# Mutating a nanobody against a pRiA4b Orf3-like protein

The target is a plasmid pRiA4b Orf3-like domain-containing protein from Alphaproteobacteria, possibly just one domain of it. The site spans helices and neighbouring loops.

Target sequence: MTADALVILRIELLHTEPLVWRRVAVRGTTSLAALHKIIQAAMGWLDYHLWEFEVEGATYGLPDPDGMDWGRTIKRASTIKLQKLLDAGVETFGYVYDMGDNWEHQIIIERVEAAQPDQPYPQFLGGERRCPPEDCGGVPGYYDFLDDIAEPDKGRGSKKKKEALDWYGGPYDPDDIDEEQIRITLKRIANASRMKKAVNP

Starting nanobody: EVKLVESGGGLVQPGGSLRLSCAASGFNFRIFIQGWYRQTPGKQRDLVADIIGIDFPNYGDSVKGRFTISRDNTKNTVYLQMNSLKPEDTAVYYCAARPPPHGAGKYWGQGTQVTVSS

Modelled complex:
């Protein structure tokens, strides 16, 4: 595999039914730190919490400055690129966002292709199910939220529905991934990457 | 009740700097997309900058490299740092906020005047 590899990733949010998932195309030169931002954008997370990758027993993230993370070694996510995972034959790896809500994702390397020179990366390739609300209390809180918003607009459960939507701050349709917003956010990542490339020839 | 209150506008010479602030209340600040728009007489409001979450800013072409948007979730405030100001930056600046999803209606502040003149 060369430096021009295109990696097709499937991102699955574990313990969700129906499954919350996304598919993106990224360059093999993408670091795990950059991949974190791409997952945030593709899912609809807001990057307010800590995160870690687990790759073949190793943990990558943002290490504590003194190197002591509760007896764990955390490698810096910016020091490793997807190409290294490809070269090692990695097919799947883990990503956890928000250590309190414990959003576990499985990242699946579906295929590797030649990157198209006339296309910006990352690119959005598809997905299903709206991202759970930020800070909703993990998977149990997500299902409570879904139950509340499924109530009729009138009748016994309508107060719970109104309270849940007021808390969220806007409309929420669990079948609408907000694809246009995903594409906008990924385009911002692609533009920032091009600016760094132009400055550092 | 959604409330957006701008401050920090004023008169400044070309090459100068201003920092605009927008204090927000009455909504879930953390999930809203926050932004700044500006309007000159006879024209529509133009995007100056907006920010998704903490890490995904965007800027209009004419302000890239000179303006910086940021947010402070603990103060429910969004900022616009404006450096290297030009006479062309003279406008009324409006704070805006919208919930997801894309295309949702915006809430607007009252606006603050920025005038860049010798």
């Amino acid at each position: 595999m060369t430096a021009d590899a295109l990696v097709i990733l499937r991102i699955e949010l574990l313990h969700t039914e129906p499954l919350v998932w996304r598919r993106v195309a990224v360059r093999g030169t993408t670091s795990l730190a950059a991949l974190h931002k791409i997952i945030q954008a593709a899912m609809g997370w807001l990057d307010y919490h800590l995160w870690e990758f687990e790759v073949e027993g190793a943990t990558y993230g943002l290490p504590d400055p003194d190197g002591m993370d509760w007896g764990r070694t955390i490698k810096r996510a910016s020091t490793i690129k997807l190409q290294k995972l490809l070269d090692a034959g990695v097919e799947t790896f883990g990503y956890v966002y928000d250590m309190g809500d414990n959003w576990e994702h499985q990242i699946i390397i579906e295929r590797v292709e030649a990157a198209q020179p006339d296309q910006p990366y990352p690119q959005f390739l598809g997905g299903e199910r709206r991202c759970p609300p930020e800070d909703c209390g993990g998977v149990p809180g997500y299902y409570d939220f879904l139950d509340d918003i499924a109530e009729p607009d009138k009748g016994r459960g309508s107060k719970k529905k109104k309270e849940a939507l007021d808390w969220y701050g806007g409309p929420y349709d669990p079948d609408d991934i907000d694809e246009e917003q995903i594409r906008i956010t990924l385009k911002r990542i692609a533009n920032a990457s091009r600016m760094k490339k132009a400055v550092n020839p | 009740e959604v409330k957006l209150v701008e401050s920090g506008g004023g008169l400044v010479q070309p090459g100068g700097s201003l920092r605009l602030s927008c204090a927000a209340s009455g909504f879930n600040f953390r999930i809203f997309i926050q932004g700044w728009y500006r309007q000159t007489p006879g024209k529509q409001r133009d995007l100056v900058a907006d920010i998704i979450g903490i890490d995904f800013p965007n800027y209009g072409d004419s302000v890239k490299g000179r303006f910086t948007i940021s947010r402070d979730n603990t103060k429910n405030t969004v900022y616009l740092q404006m450096n290297s100001l030009k006479p062309e930056d003279t406008a009324v600046y409006y704070c805006a906020a919208r919930p997801p999803p894309h295309g949702a209606g915006k809430y607007w502040g009252q606006g603050t005047q920025v005038t860049v003149s010798s």

The target's helices contribute Lys37, Gln181, Thr185, Arg188 and Ile189, while its loops supply Leu46, Asp47, Tyr48, Asp135, Trp167 and Tyr168, among others. All structures, gains, losses and ties here are computed, not measured.

Each step mutates the parent, meaning the best design so far. Mutated residues are always the nanobody's, and the partners they contact are the target's.

## Step 1: Arg30 to Trp, Ile51 to Asp, Gly53 to Tyr

In CDR1, Arg30 lies against Tyr48, makes a backbone hydrogen bond with it and salt-bridges Asp135. In CDR2, Ile51 grazes Arg188, and Gly53 grazes Leu46 and Tyr48.

The combination is predicted to destabilize the complex severely and is dropped. No reliable pose emerges, so contacts cannot explain why. Position 51 usually faces a nanobody's core, where a charge could be costly.

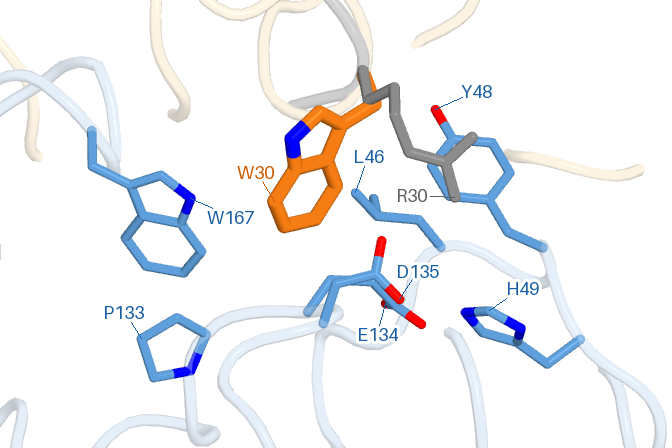
Arg30 to Trp, overlaid on the parent's pose near Tyr48 and Asp135, with the old side chain gray, the new one orange and target residues blue. The close-ups each come from a single predicted structure, whose polar contacts are dashed; only those that persist from model to model count as bonds in the text.

## Step 2: Ile54 to Gly, Pro101 to Phe

Ile54 in CDR2 rests on Tyr48, and Pro101 in CDR3 contacts Pro171 and Asp178.

The modelled interface improves, and both mutations are kept. Gly54 makes a backbone-to-backbone hydrogen bond with Leu46, while Phe101 lies against Pro171. Closer backbone approach or the broad aromatic surface could be responsible.

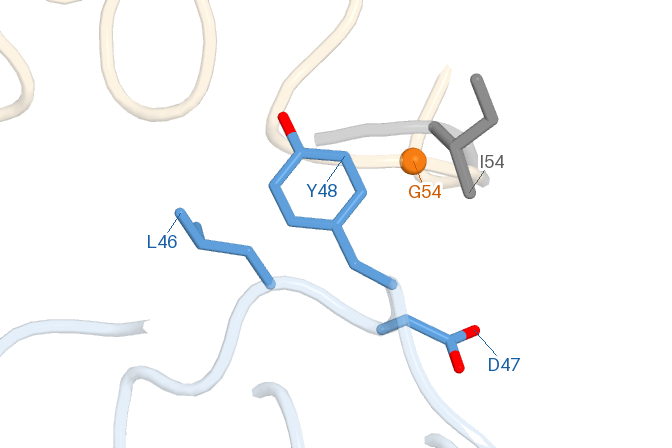
Ile54 to Gly beside target Leu46, Asp47 and Tyr48.

## Step 3: Arg30 to Ile, Gly54 to Ile, Asp55 to Ser

Arg30 pairs with Asp135, Gly54 bonds to Leu46, and Asp55 salt-bridges Lys37 while sitting near the similarly charged Asp47.

Predicted binding is essentially unchanged, so the parent stays. Both isoleucines keep their backbone bonds and touch Tyr48, and Ser55 hydrogen-bonds to Asp47. Added packing and reduced repulsion may offset the lost salt bridges.

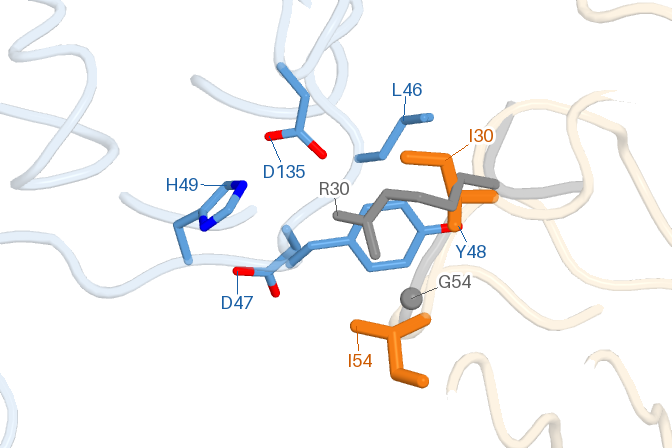
Arg30 to Ile and Gly54 to Ile around target Leu46, Asp47, Tyr48 and Asp135.

## Step 4: Arg30 to Ile, Phe101 to His

Arg30 engages Tyr48 and Asp135, and Phe101 leans on Pro171.

This variant comes out behind in the prediction and is set aside. Ile30 touches Tyr48, Glu134 and Asp135 without a salt bridge, and His101 still meets Pro171. Since Ile30 appears in the neutral step 3, the smaller, more polar histidine is the likelier culprit, though it is not tested alone.

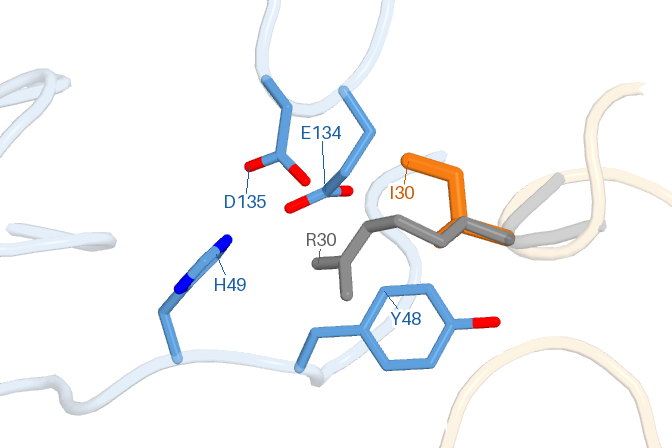
Arg30 to Ile near target Tyr48, Glu134 and Asp135.

## Step 5: Arg30 to Asn, Ile51 to Glu, Phe56 to Ile

Arg30 again holds Tyr48 and Asp135, and Ile51 scarcely reaches Arg188. Phe56 in CDR2 nestles among Lys37, Gln40, Asp47, Thr185 and Ile189.

Binding is predicted to weaken sharply, and the parent stands. With no dependable pose, the cause is uncertain, but losing the ring and charging position 51 are both plausible.

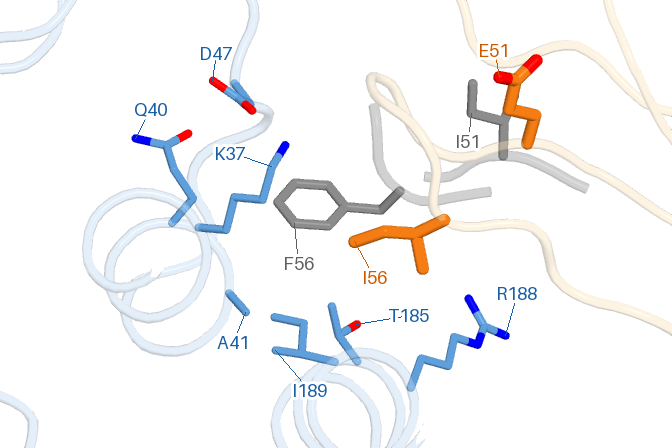
Phe56 to Ile and Ile51 to Glu, with target Lys37, Thr185, Arg188 and Ile189.

## Step 6: Ile31 to Phe, Gly54 to Ala

Ile31 in CDR1 touches Leu46 and Tyr168, while Gly54 offers its backbone bond to Leu46.

The pair is predicted to boost binding and is carried forward. Phe31 keeps those partners and adds Pro133, Glu134 and Trp167. Ala54 retains the bond and also contacts Asp47 and Tyr48. Both probably fill space that was left empty.

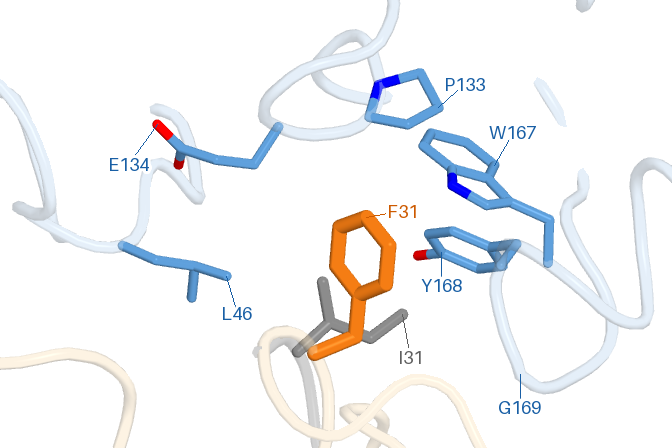
Ile31 to Phe among target Leu46, Pro133, Glu134, Trp167 and Tyr168.

## Step 7: Asn28 to Asp, Phe56 to Tyr, Pro99 to Ala

Asn28 in CDR1 hydrogen-bonds to the backbone of Trp167. Phe56 sits among Lys37, Gln40, Ala41, Thr185 and Ile189, and Pro99 in CDR3 brushes Gly169.

The modelled interface deteriorates badly, so nothing is kept. The pose shifts: Asp28 moves to Tyr48, Tyr56 lies on Arg188, Ile189 and Ala192, and Ala99 has no stable partner. Nanobody Arg30 also loses its hydrogen bond and salt bridge. Aspartate's side chain cannot replace asparagine as a donor, and the tyrosine hydroxyl may not fit the pocket; either could drive the shift.

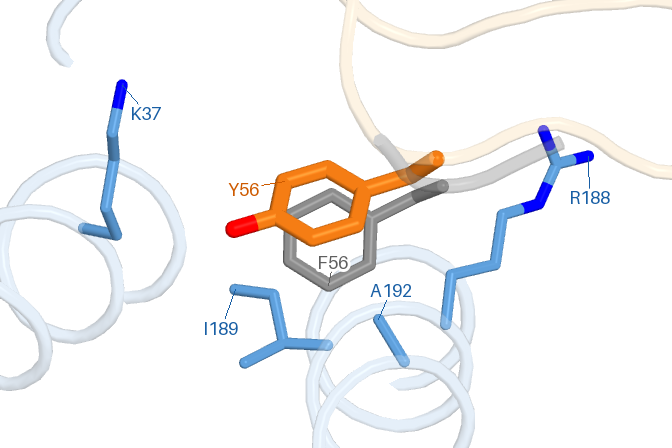
Phe56 to Tyr near target Arg188, Ile189 and Ala192, with the parent overlaid on the new pose.

## Step 8: Arg30 to Ile, Asp55 to Ser, Pro57 to Ile

Arg30 and Asp55 form salt bridges with Asp135 and Lys37 respectively, and Pro57 lightly touches Arg188.

The set is predicted to stabilize the complex, giving a new parent. Ile30 preserves the Tyr48 interactions, Ser55 hydrogen-bonds to both Lys37 and Asp47, and Ile57 remains peripheral. Neutral serine plausibly suits a spot between opposite charges. Step 3 includes Ile30 and Ser55 without a gain, so the surrounding sequence seems to matter.

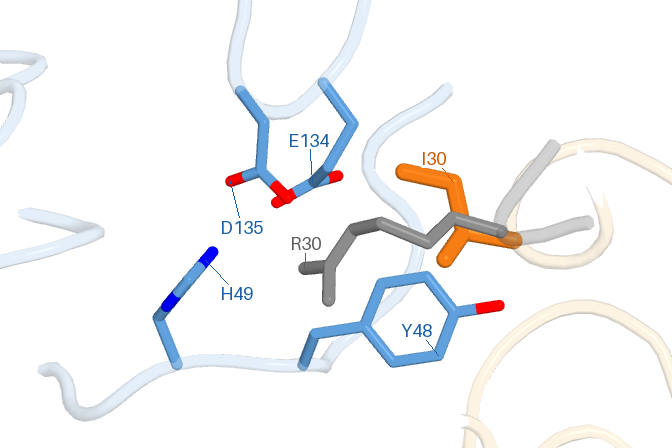
Arg30 to Ile beside target Tyr48, His49 and Asp135.

## Step 9: Phe31 to Gly, Asp50 to Tyr

Phe31 covers the patch around Pro133, Trp167 and Tyr168, and Asp50 in CDR2 salt-bridges Arg188.

The variant falls far behind in the prediction and is discarded. It has no trustworthy pose to inspect, but removing an aromatic anchor and a charge pair together probably costs too much.

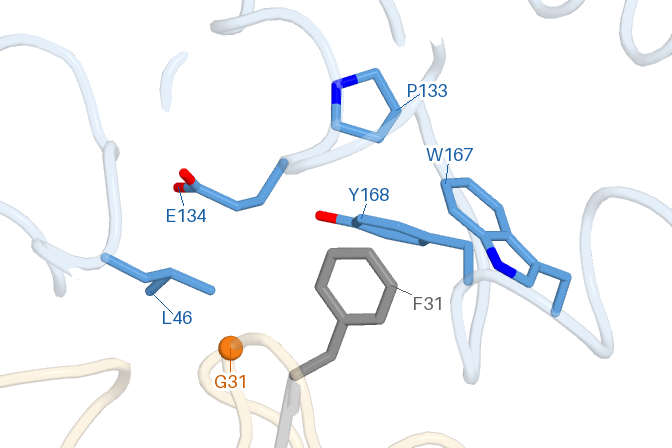
Phe31 to Gly, overlaid on the parent's pose near target Pro133, Trp167 and Tyr168.

## Step 10: Ile33 to Thr, Asn58 to Ala, Pro100 to Thr

Ile33 in CDR1 just reaches Gln181, Asn58 in CDR2 rests on Arg188, and Pro100 in CDR3 contacts Tyr168.

Together they are predicted to strengthen binding, and all are retained. Thr33 has no persistent contact, Ala58 stays on Arg188, and Thr100 meets Gln181. Nanobody Phe101 gains Gly44 and Leu46, so removing the proline may let CDR3 resettle, although no mutation is isolated.

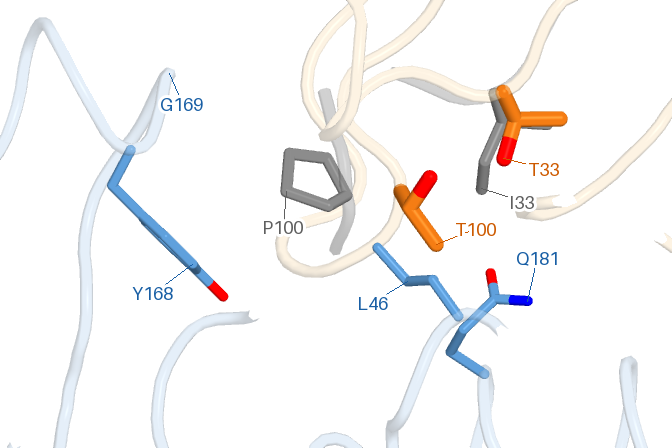
Pro100 to Thr and Ile33 to Thr, with target Leu46, Tyr168 and Gln181.

## Step 11: Ala54 to Ile, Phe56 to His, Phe101 to Trp

Ala54 lies along Leu46, Asp47 and Tyr48, Phe56 occupies its pocket between helices, and Phe101 touches Gly44, Leu46, Asp178 and Gln181.

These mutations are predicted to diminish binding greatly, leaving the parent in place. No convincing pose is found. Ile54 is accommodated in earlier designs, so suspicion falls on the polar His56 or the bulky Trp101.

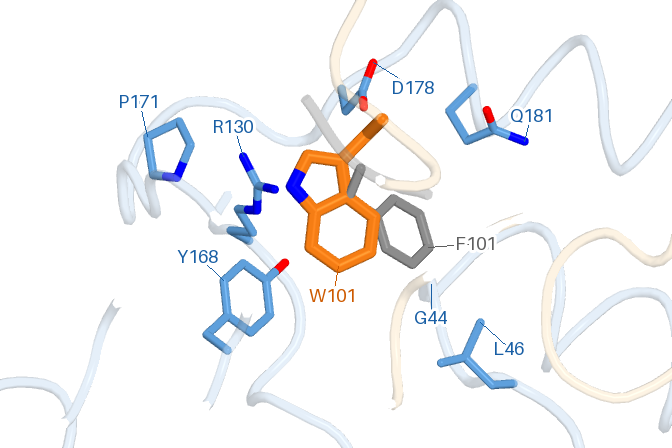
Phe101 to Trp, overlaid on the parent's pose near target Gly44, Leu46, Asp178 and Gln181.

## Step 12: Ile30 to Leu, Ile52 to Val, Thr100 to Arg

Ile30 contacts Tyr48 and Asp135, Ile52 in CDR2 leans on Arg188, and Thr100 meets Gln181.

The modelled interface deteriorates steeply, and the variant is dropped. Leu30 keeps Tyr48 but loses Asp135, and Val52 only skims the target. Arg100 touches Leu46 and forms hydrogen bonds with Gly44 and Arg130. Looser packing, or a positive charge near target Arg130, may outweigh those new bonds.

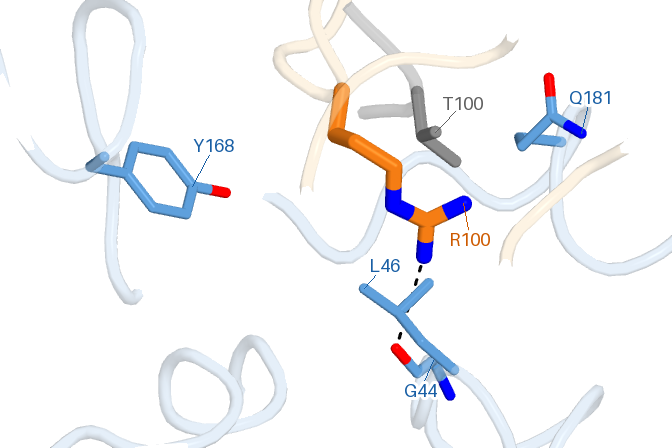
Thr100 to Arg near target Gly44, Leu46 and Gln181.

## Step 13: Ile57 to Pro, Thr100 to Phe

Ile57 makes only glancing contact with Arg188, and Thr100 sits against Gln181.

The prediction is about level, so the parent is kept. Pro57 is equally peripheral. Phe100 reaches Leu46 and Tyr168, while its neighbour Phe101 gives up Gly44 for Gly170 and Pro171. This looks like an even exchange of contacts.

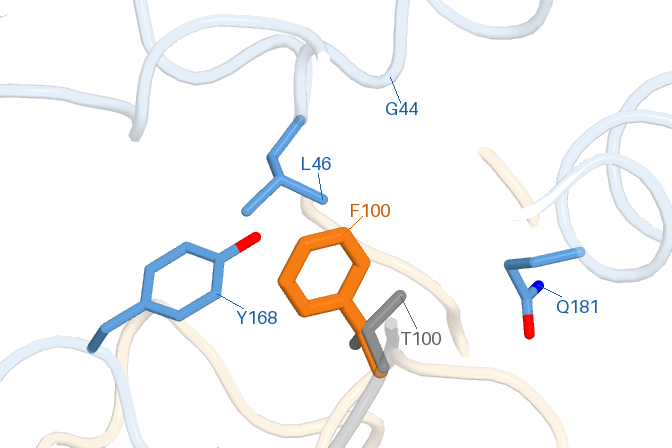
Thr100 to Phe near target Leu46, Tyr168 and Gln181.

## Step 14: Asp50 to Ser, Phe56 to Trp, His102 to Arg

Asp50 pairs with Arg188, Phe56 fills its pocket, and His102 in CDR3 skirts Arg130, Pro171 and Asp178.

The trio is predicted to destabilize the complex heavily and is not adopted. Without a reliable pose, the lost salt bridge, an oversized ring and repulsion from target Arg130 all remain possible causes.

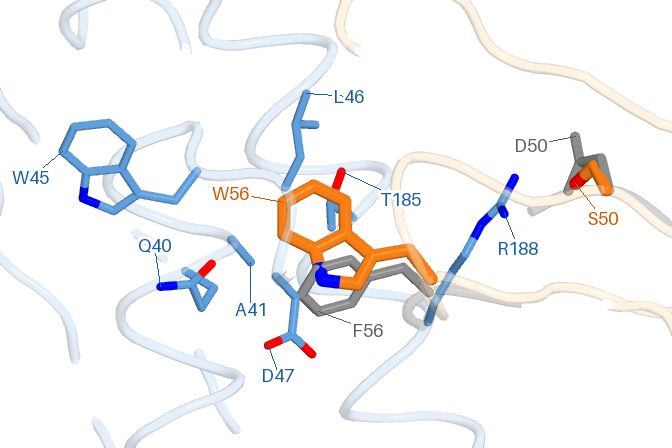
Phe56 to Trp and Asp50 to Ser, overlaid on the parent's pose near target Gln40, Ala41, Thr185 and Arg188.

## Step 15: Phe31 to Tyr, Phe101 to Glu

Phe31 contacts Pro133, Glu134, Trp167 and Tyr168, while Phe101 contacts Gly44, Leu46, Asp178 and Gln181.

Binding is predicted to weaken drastically, and the parent stays. Tyr31 trades Pro133 for Leu46 and hydrogen-bonds to the Glu134 backbone. Glu101 salt-bridges Arg130 and hydrogen-bonds to Tyr168, but lies near Asp178. Repulsion, lost aromatic packing and the cost of stripping water from polar groups may exceed what the bonds return.

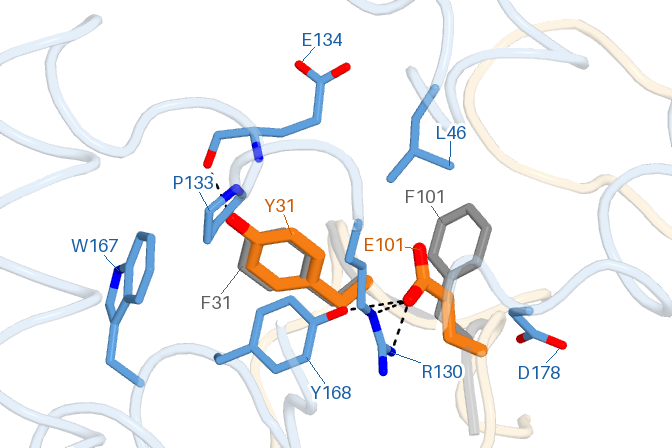
Phe31 to Tyr and Phe101 to Glu, with target Arg130, Glu134, Tyr168 and Asp178.

## The resulting design

The best design comes from step 10, with a confidently modelled interface and a prediction far ahead of the start. It carries Arg30 to Ile, Ile31 to Phe, Ile33 to Thr, Ile54 to Ala, Asp55 to Ser, Pro57 to Ile, Asn58 to Ala, Pro100 to Thr and Pro101 to Phe.

Final sequence: EVKLVESGGGLVQPGGSLRLSCAASGFNFIFFTQGWYRQTPGKQRDLVADIIGASFIAYGDSVKGRFTISRDNTKNTVYLQMNSLKPEDTAVYYCAARPTFHGAGKYWGQGTQVTVSS

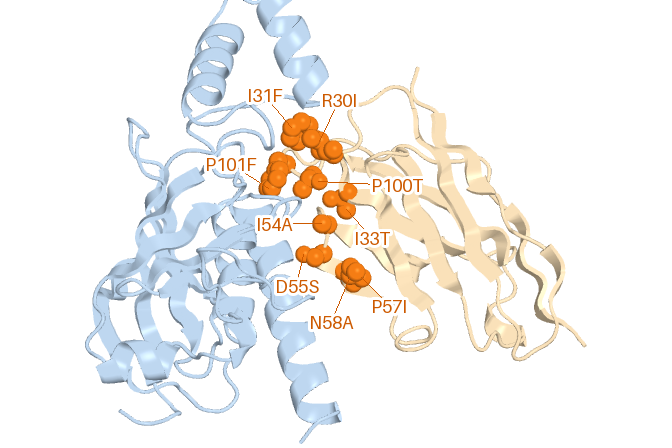
The final complex, with the target pale blue, the nanobody pale orange and side chains that differ from the start as orange spheres.

## What this target wants

The predictions favor phenylalanines at nanobody positions 31, 56 and 101. These respectively cover the target's Trp167 and Tyr168 patch, fill the pocket between Lys37 and Ile189, and lie beside Leu46 and Gln181.

They also favor Ile30 and Ala54 gripping the target's Leu46 to Tyr48 loop through packing and backbone hydrogen bonds, with a small, neutral Ser55 bridging Lys37 and Asp47. Nanobody Asp50 and Ile52 hold target Arg188, and nanobody Asn28 bonds to the Trp167 backbone. Positions 57 and 100 appear to allow some variety.

Variants fare poorly in the predictions when they put an acid at 51, replace Asp50 or Phe56, swap out Phe31 or Phe101, or place arginine at 100. Those mutations always come with others, so each warning is an inference. Across the series, extra polar bonds do not appear to compensate for lost packing.